# Minibinder design against a bacterial BsuPI domain protein

The target is a bacterial protein containing an intracellular proteinase inhibitor BsuPI domain. The binding site is mainly a face of β-strands with adjoining loops, where aromatic and aliphatic side chains lie among charged ones.

Target sequence: MNIMLFLGFLTFLYGSDNNQDLLEIDLRERLVNDNQIRIVVQIDNNSKREISKLDGFLLQINNKGNVISEKRITFLELADGVLKPKKSVSKFIVFPLNQTRPDRYEFYVGKVRFRNDYRVYTYHPAIGFYRVD

The starting design is a helical minibinder of 93 residues: MSAEEAIKDFMYFMIFLVDDEKLRKKLEEVLDDKIEEFVKKYENEGPKSAASEIASIILSVLFESDVDKKLGKIFFKLAEKYAEKLEKEEEEQ

Here is the predicted structure of the unmutated complex.
């Protein structure tokens, strides 16, 4: 090893950035048919708090870089319960499929509220949660 | 992340804090035409200068619509926090 392998092993275990995103956002594309594509947005709650309201916008961006559609996605409202720590929520939007040049898709969080908290936040991976009310 | 990517990411993050769809569309039009200008500002003056300019233009558009003064402070603070993260990442490389 002994010390070199041990240090290498510790680096491997803790080598990734431990400042992971408090919300993990994943977009998946799934063809529905020749003319339609489904974009699934999954949000993982990696925070220690229960989320009671969560929404955002899914953008369709053409090959020229222009936003051609924006769709609000509401993941949670008051009646839907909460998104607990270490749990995930998913929603999807279906778009027309561009046969010539594929579109790109991006998602931006809008508003976030935590259980038993009147404050309204937004979220971005570079910032974390930030109060906006 | 490239300057252009960071600028577009921040632009759309800020735009989608605005609830009114017509204002969002106007912001998209105004800001998309200025992306090259923002990239130059980022490269020449740094990410804080570019992000602050974006926030300033957004506020100019929203001011025509009697948007709350409180929202203005929020946008500039978000620009500052975003730029601080980018500057930290550049220093670590």
């Amino acid at each position: 090893m002994n010390i070199m392998l041990f240090l290498g092993f510790l680096t491997f275990l803790y080598g990734s950035d431990n400042n992971q995103d408090l919300l993990e956002i994943d977009l998946r594309e799934r063809l529905v048919n020749d003319n339609q594509i489904r974009i699934v947005v999954q949000i993982d709650n990696n925070s220690k708090r229960e989320i009671s309201k969560l929404d955002g916008f899914l953008l369709q961006i053409n090959n020229k870089g222009n936003v051609i559609s924006e769709k609000r996605i509401t993941f949670l409202e008051l009646a839907d319960g909460v998104l607990k720590p270490k749990k995930s929520v998913s929603k999807f939007i279906v778009f027309p499929l561009n046969q010539t040049r594929p579109d790109r898709y991006e998602f931006y969080v809008g508003k976030v509220r935590f259980r038993n908290d009147y404050r309204v936040y937004t979220y971005h991976p570079a910032i974390g949660f930030y109060r906006v009310d | 992340m490239s300057a252009e990517e960071a600028i577009k990411d921040f632009m759309y993050f800020m735009i989608f804090l605005v609830d009114d769809e017509k204002l969002r569309k106007k912001l998209e039009e105004v800001l998309d035409d200025k992306i090259e200008e923002f990239v130059k500002k980022y490269e020449n003056e740094g990410p804080k200068s570019a992000a602050s300019e974006i926030a300033s233009i957004i506020l100019s558009v929203l001011f025509e619509s009697d948007v709350d003064k409180k929202l203005g402070k929020i946008f500039f603070k978000l620009a500052e926090k975003y730029a601080e993260k980018l500057e930290k990442e550049e220093e670590e490389q």

All structures and binding effects here are computed, and none is measured.

At the start, binder helix 1 lies across target F57, L59, Y108 and T122, with helix 2 beside target E70. Binder helix 4 follows the target's C-terminal stretch from H124 to D133. Each round makes its substitutions on the running best.

## The strand face and the H124 region

Round 1 substitutes Y to M at position 12 and R to A at position 24, and the pair is predicted to underperform the running best. Binder M12 keeps the tyrosine's contacts with target L59, V67 and Y108. Binder A24, however, gives up the arginine's contact with target F57 and its salt bridge to target E70. That loss may outweigh gains elsewhere, including a salt bridge from binder D19 to target R72, but the smaller side chain at position 12 could also contribute. Neither substitution is kept.

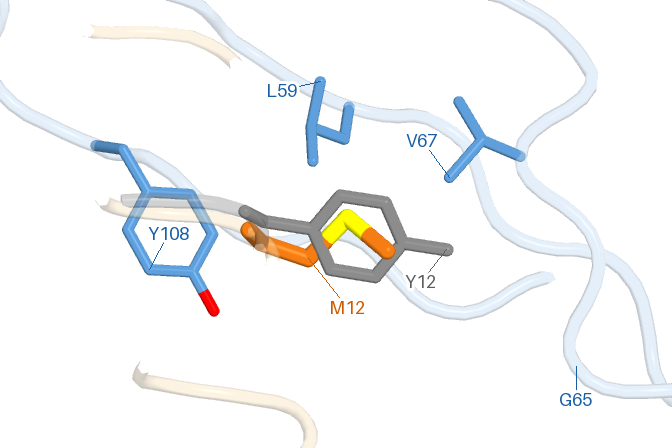
Y to M at position 12 near target L59, G65, V67 and Y108, with the old side chain gray, the new one orange and target residues blue. The close-ups each come from a single predicted structure, whose polar contacts are dashed; the text follows the consensus of the predictions, so the two can differ.

Round 2 evaluates K to I at position 85, and this binder is expected to bind about as strongly as the running best. On helix 4, the lysine rests against target A126. Isoleucine also reaches target I127, but binder Y82 loses touch with A126. The exchange may simply cancel out, and lysine stays.

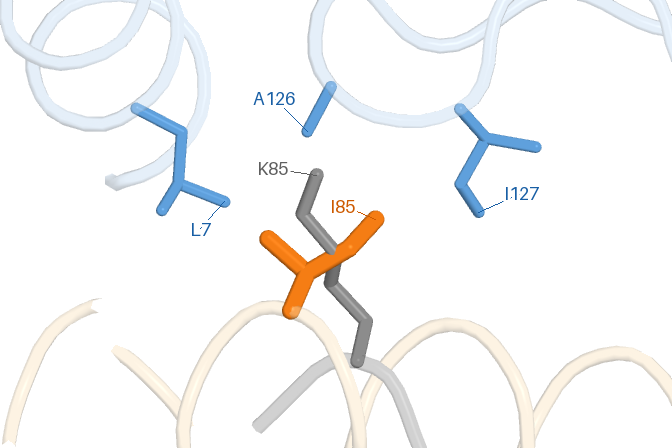
K to I at position 85, with target L7, A126 and I127.

In round 3, the binder with D to T at position 19 and L to Q at position 78 falls far below the running best in predicted binding. The variant cannot be placed reliably on the target, so only the old contacts are informative. Binder D19, in a loop, forms a salt bridge with target K111, while binder L78 nestles against target I127 and Y130. Threonine removes the charge, and glutamine brings a polar amide to a hydrophobic patch. Either could be costly, and both are discarded.

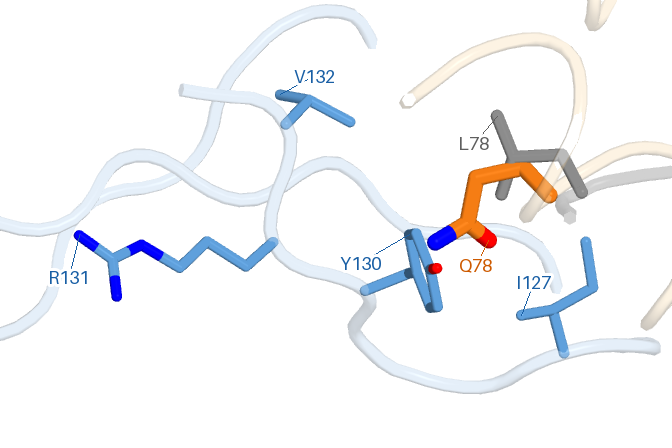
L to Q at position 78, with the variant laid onto the earlier pose beside target I127, Y130, R131 and V132.

In round 4, D to L at position 9 is predicted to strongly disfavor complex formation. Binder D9, on helix 1, hydrogen-bonds to target H124, which a leucine side chain cannot do. Again the binding arrangement is too uncertain to interpret. Because this substitution comes alone, it suggests that the aspartate helps fix the binder in place. D9 is retained.

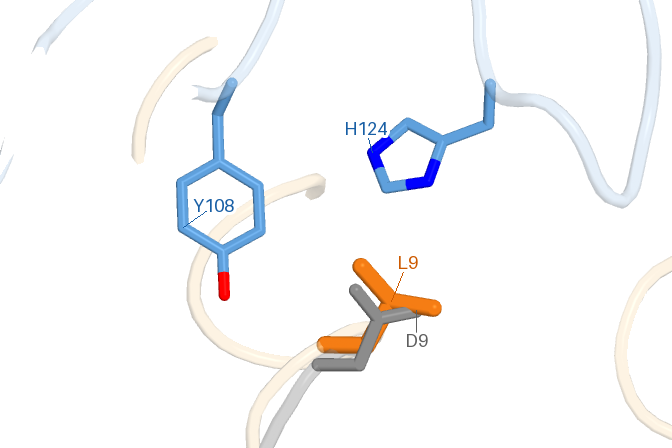
D to L at position 9, with target Y108 and H124.

## The end of helix 4

With E to L at position 89 in round 5, the computed affinity for the target rises. Neither side chain holds a lasting contact with the target here, although binder F16 now touches target Y108. The contacts offer no direct explanation, and the effect may be indirect, since leucine favors helices and removes a charge from a glutamate-rich tail. This design becomes the running best.

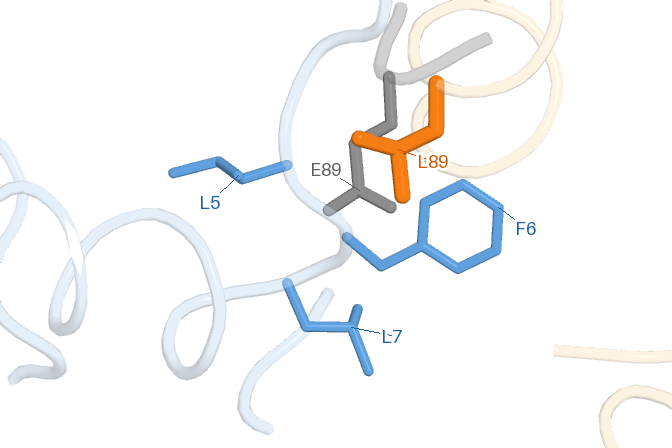
E to L at position 89, with target L5, F6 and L7.

Round 6 combines D to M at position 9 with L to I at position 89, and the prediction puts it far behind the running best. Binder M9 trades the hydrogen bond to target H124 for contact with target F9. Binder I89 meets target L13, while binder F16 loses target Y108. The substitutions are not separated, but the result echoes round 4: a hydrophobic side chain seems a poor replacement for D9. Both are dropped.

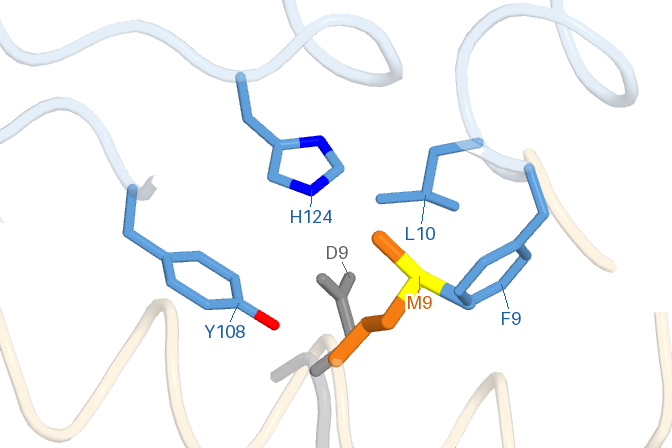
D to M at position 9, with target F9, L10, Y108 and H124.

## Helix 1 and the polar rim

Round 7 evaluates Y to R at position 12 and F to H at position 16, giving a binder modelled to bind more strongly than the running best. Binder R12 leaves target V67 but still lies against target L59 and Y108, and adds I61. It also hydrogen-bonds to the target's G65 backbone and forms a salt bridge with target E106, despite the like charge of target R104 nearby.

Binder H16 keeps the phenylalanine's contacts with target F57, L59 and E70, loses Y108, and gains a hydrogen bond to E70. Both new side chains can cover hydrophobic surface while engaging its polar rim, which plausibly explains the gain. They carry forward together, with their separate contributions unknown.

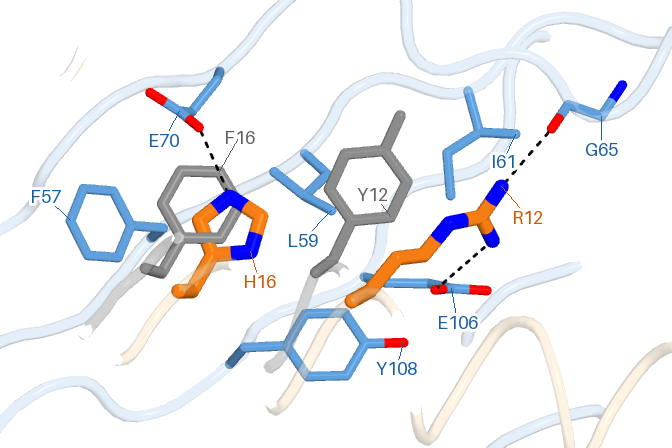
Y to R at position 12 and F to H at position 16, with target F57, L59, I61, G65, E70, E106 and Y108.

In round 8, the binder with K to R at position 8 and K to R at position 85 roughly matches the running best in predicted strength. Binder K8 only grazes target G65 and Y108, whereas R8 hydrogen-bonds to the G65 backbone. Binder R85 touches target A126 just as lysine does. Charge is conserved, and the added bond may be worth little where water competes for it. Both lysines stay.

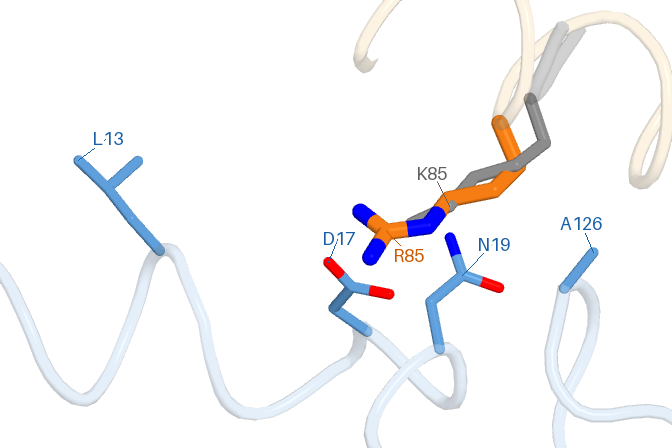
K to R at position 85, with target L13, D17, N19 and A126.

## The Y130 patch and the flanking contacts

In round 9, K to E at position 77 with E to A at position 91 likely leaves complex formation essentially unaffected. Binder residue 77 leans on target Y130 with either charge, suggesting that its aliphatic stem supplies the contact. Binder residue 91 stays clear of the target in both forms. The running best is unchanged.

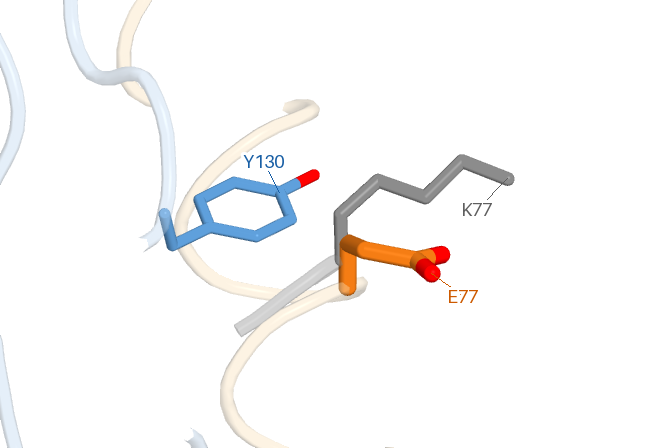
K to E at position 77, with target Y130.

With R to H at position 24 and Y to E at position 82 in round 10, predicted affinity falls sharply. Binder H24 still touches target F57 and E70, but a hydrogen bond replaces the salt bridge to E70. Binder E82 abandons the tyrosine's contacts with target H124, A126 and I127.

The binder also shifts. Its K8 engages the target loop from K64 to N66, its D9 stops hydrogen-bonding to target Y108 and H124, and its R12 leaves Y108. Losing the aromatic ring at position 82 is a plausible cause, though position 24 may share responsibility. Neither substitution is kept.

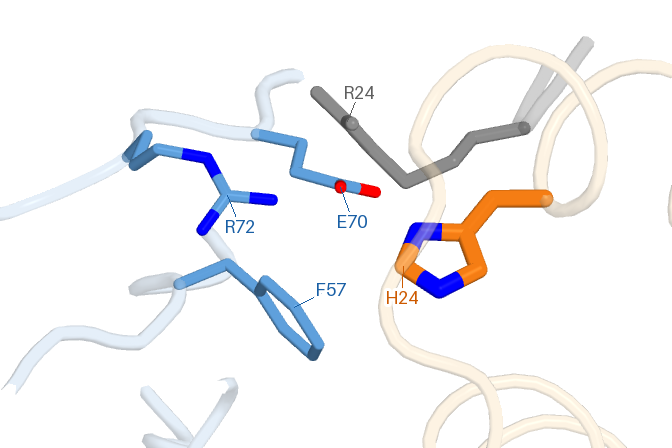
R to H at position 24, with target F57, E70 and R72.

Round 11 substitutes R to H at position 12 and K to E at position 88, and its computed standing is about level with the running best. Binder residue 88 remains off the interface. Binder H12 keeps target L59 and Y108 but loses I61, the G65 hydrogen bond and the E106 salt bridge. It also escapes the like charge of target R104, which may compensate. The arginine's polar contacts therefore look dispensable, although the running best keeps R12 and K88.

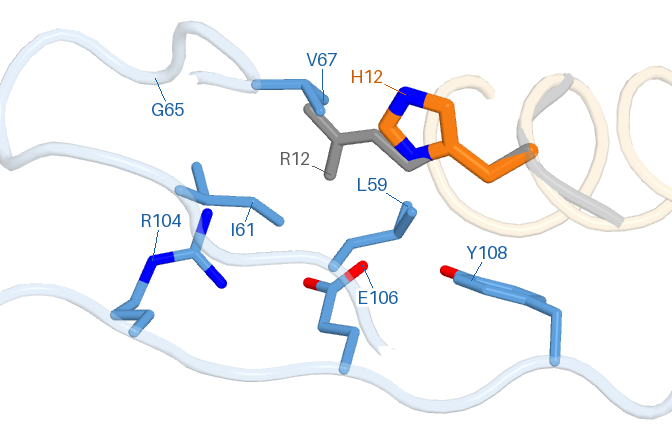
R to H at position 12, with target L59, I61, G65, V67, R104, E106 and Y108.

Round 12 evaluates I to L at position 74 and E to K at position 92, and this binder is expected to bind more weakly than the running best. Binder L74 touches target Y130 and V132, as isoleucine does. Binder K92 makes a salt bridge with target D17, which the glutamate only brushes. These contacts do not explain the decline, though leucine's different branching might fit less well. Both substitutions are discarded.

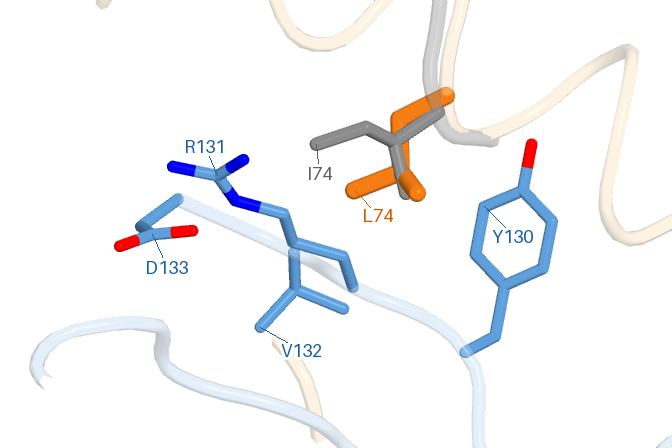
I to L at position 74, with target Y130, R131, V132 and D133.

In round 13, the binder with only K to E at position 77 is predicted to match the running best. Binder E77 keeps the contact with target Y130 and this time also hydrogen-bonds to it. Together with round 9, this suggests that the position tolerates either charge. K77 remains.

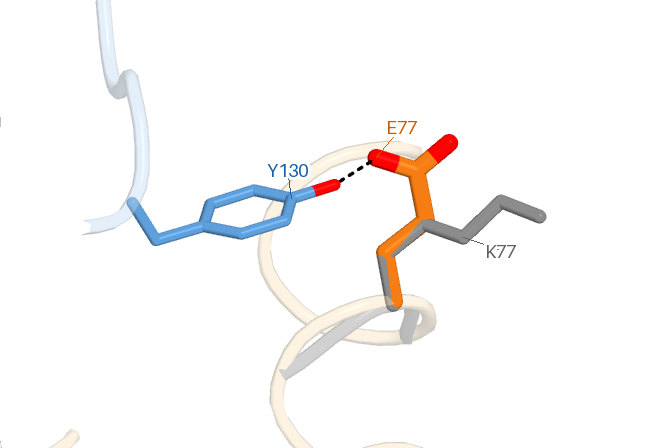
K to E at position 77, with target Y130.

In round 14, L to F at position 17 with L to Y at position 89 likely disfavors complex formation by a wide margin. Binder L17, on helix 1, sits against target T122, whereas F17 lies against target G110 and V132. Binder L89 touches target L13 in the running best, and Y89 loses that contact. Elsewhere, binder H16 gains target Y108 and binder R12 loses target I61. Either aromatic ring may be too bulky for its place, and both leucines stay.

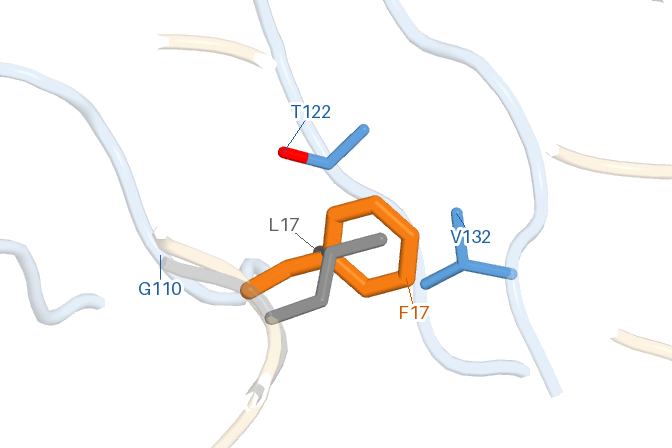
L to F at position 17, with target G110, T122 and V132.

## Helix 3 and the helices around it

With A to M at position 51 and I to G at position 58 in round 15, modelled affinity rises. Both positions lie on binder helix 3, away from the target before and after. Binder E28 moves away from the like charge of target E70 and onto target V67, while binder D9 loses its hydrogen bond to target Y108 and binder R12 loses target I61.

A similar E28 movement brings no gain in round 11, so the contacts do not settle the cause. Enlarging one side chain and removing another may adjust how the binder's helices sit together. The pair enters the running best.

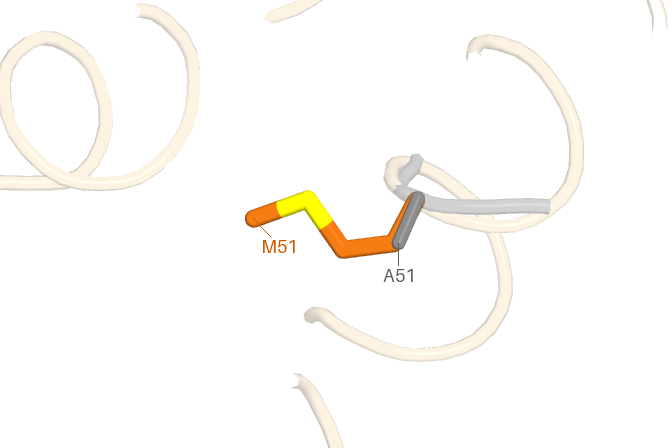
A to M at position 51, with no target residue close enough to be drawn.

Round 16 combines E to K at position 28 with L to K at position 78, and is predicted to underperform the running best by far. Binder K28 keeps only a faint contact with target V67. Binder K78 still touches target I127 and Y130, but brings a charge to that hydrophobic patch. The binder shifts, and its R24 no longer rests against target E70, although its D9 regains target Y108 and its D19 pairs with target R72.

As in round 3, a polar residue at position 78 accompanies a large decline, though neither round isolates it. Both substitutions are dropped.

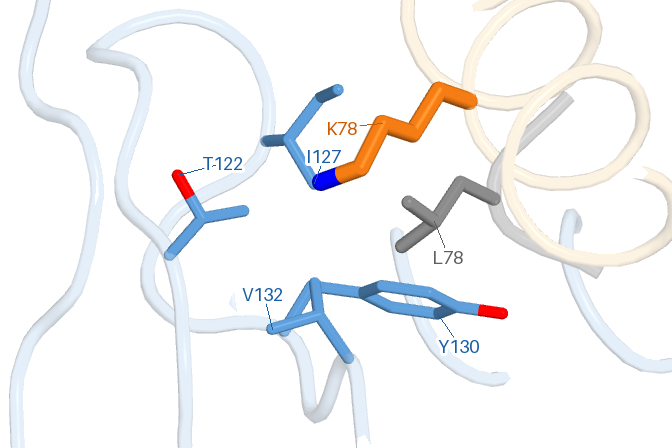
L to K at position 78, with target T122, I127, Y130 and V132.

## The whole interface

The best design overall comes from round 15 and carries R12, H16, M51, G58 and L89. Its predicted binding is far better than that of the start, and its interface is modelled with confidence.

Final sequence: MSAEEAIKDFMRFMIHLVDDEKLRKKLEEVLDDKIEEFVKKYENEGPKSAMSEIASIGLSVLFESDVDKKLGKIFFKLAEKYAEKLEKLEEEQ

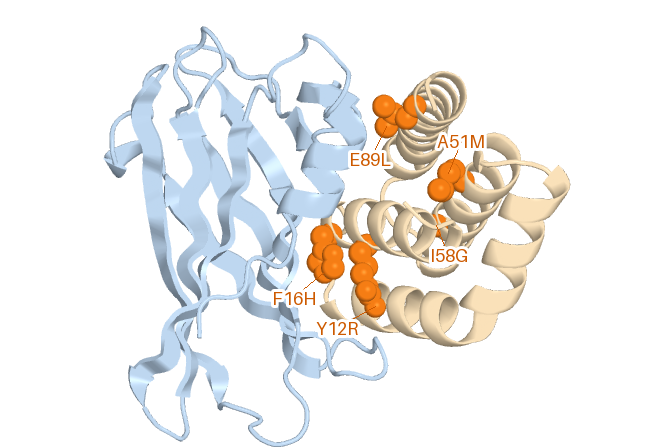
The final complex, with the target pale blue, the binder pale orange and side chains that differ from the start as orange spheres.

On helix 1, the predictions favor aspartate at binder position 9, facing target H124. At positions 12 and 16, they favor side chains with both a packing surface and polar groups: arginine or histidine over target L59 and Y108, and histidine beside target F57 and E70. Binder F13 spans target Y108 and T122 through I127, but is never varied. Binder L17 against target T122, and the salt bridges from binder D19 and R24 to target K111 and E70, look worth keeping, although each is changed only in a pair.

On helix 4, the predictions favor keeping binder I74, L78 and Y82 as a hydrophobic and aromatic strip along target H124, A126, I127, Y130 and V132, again on paired evidence. Binder positions 77 and 85 are tolerant. Leucine is favored at position 89, and M51 with G58 helps from outside the interface.

The predictions argue most clearly against hydrophobic residues at binder position 9. More tentatively, they discourage polar residues at 78, an acid at 82, and aromatic rings at 17 and 89 together. An extra hydrogen bond or salt bridge at the periphery does not by itself promise stronger predicted binding.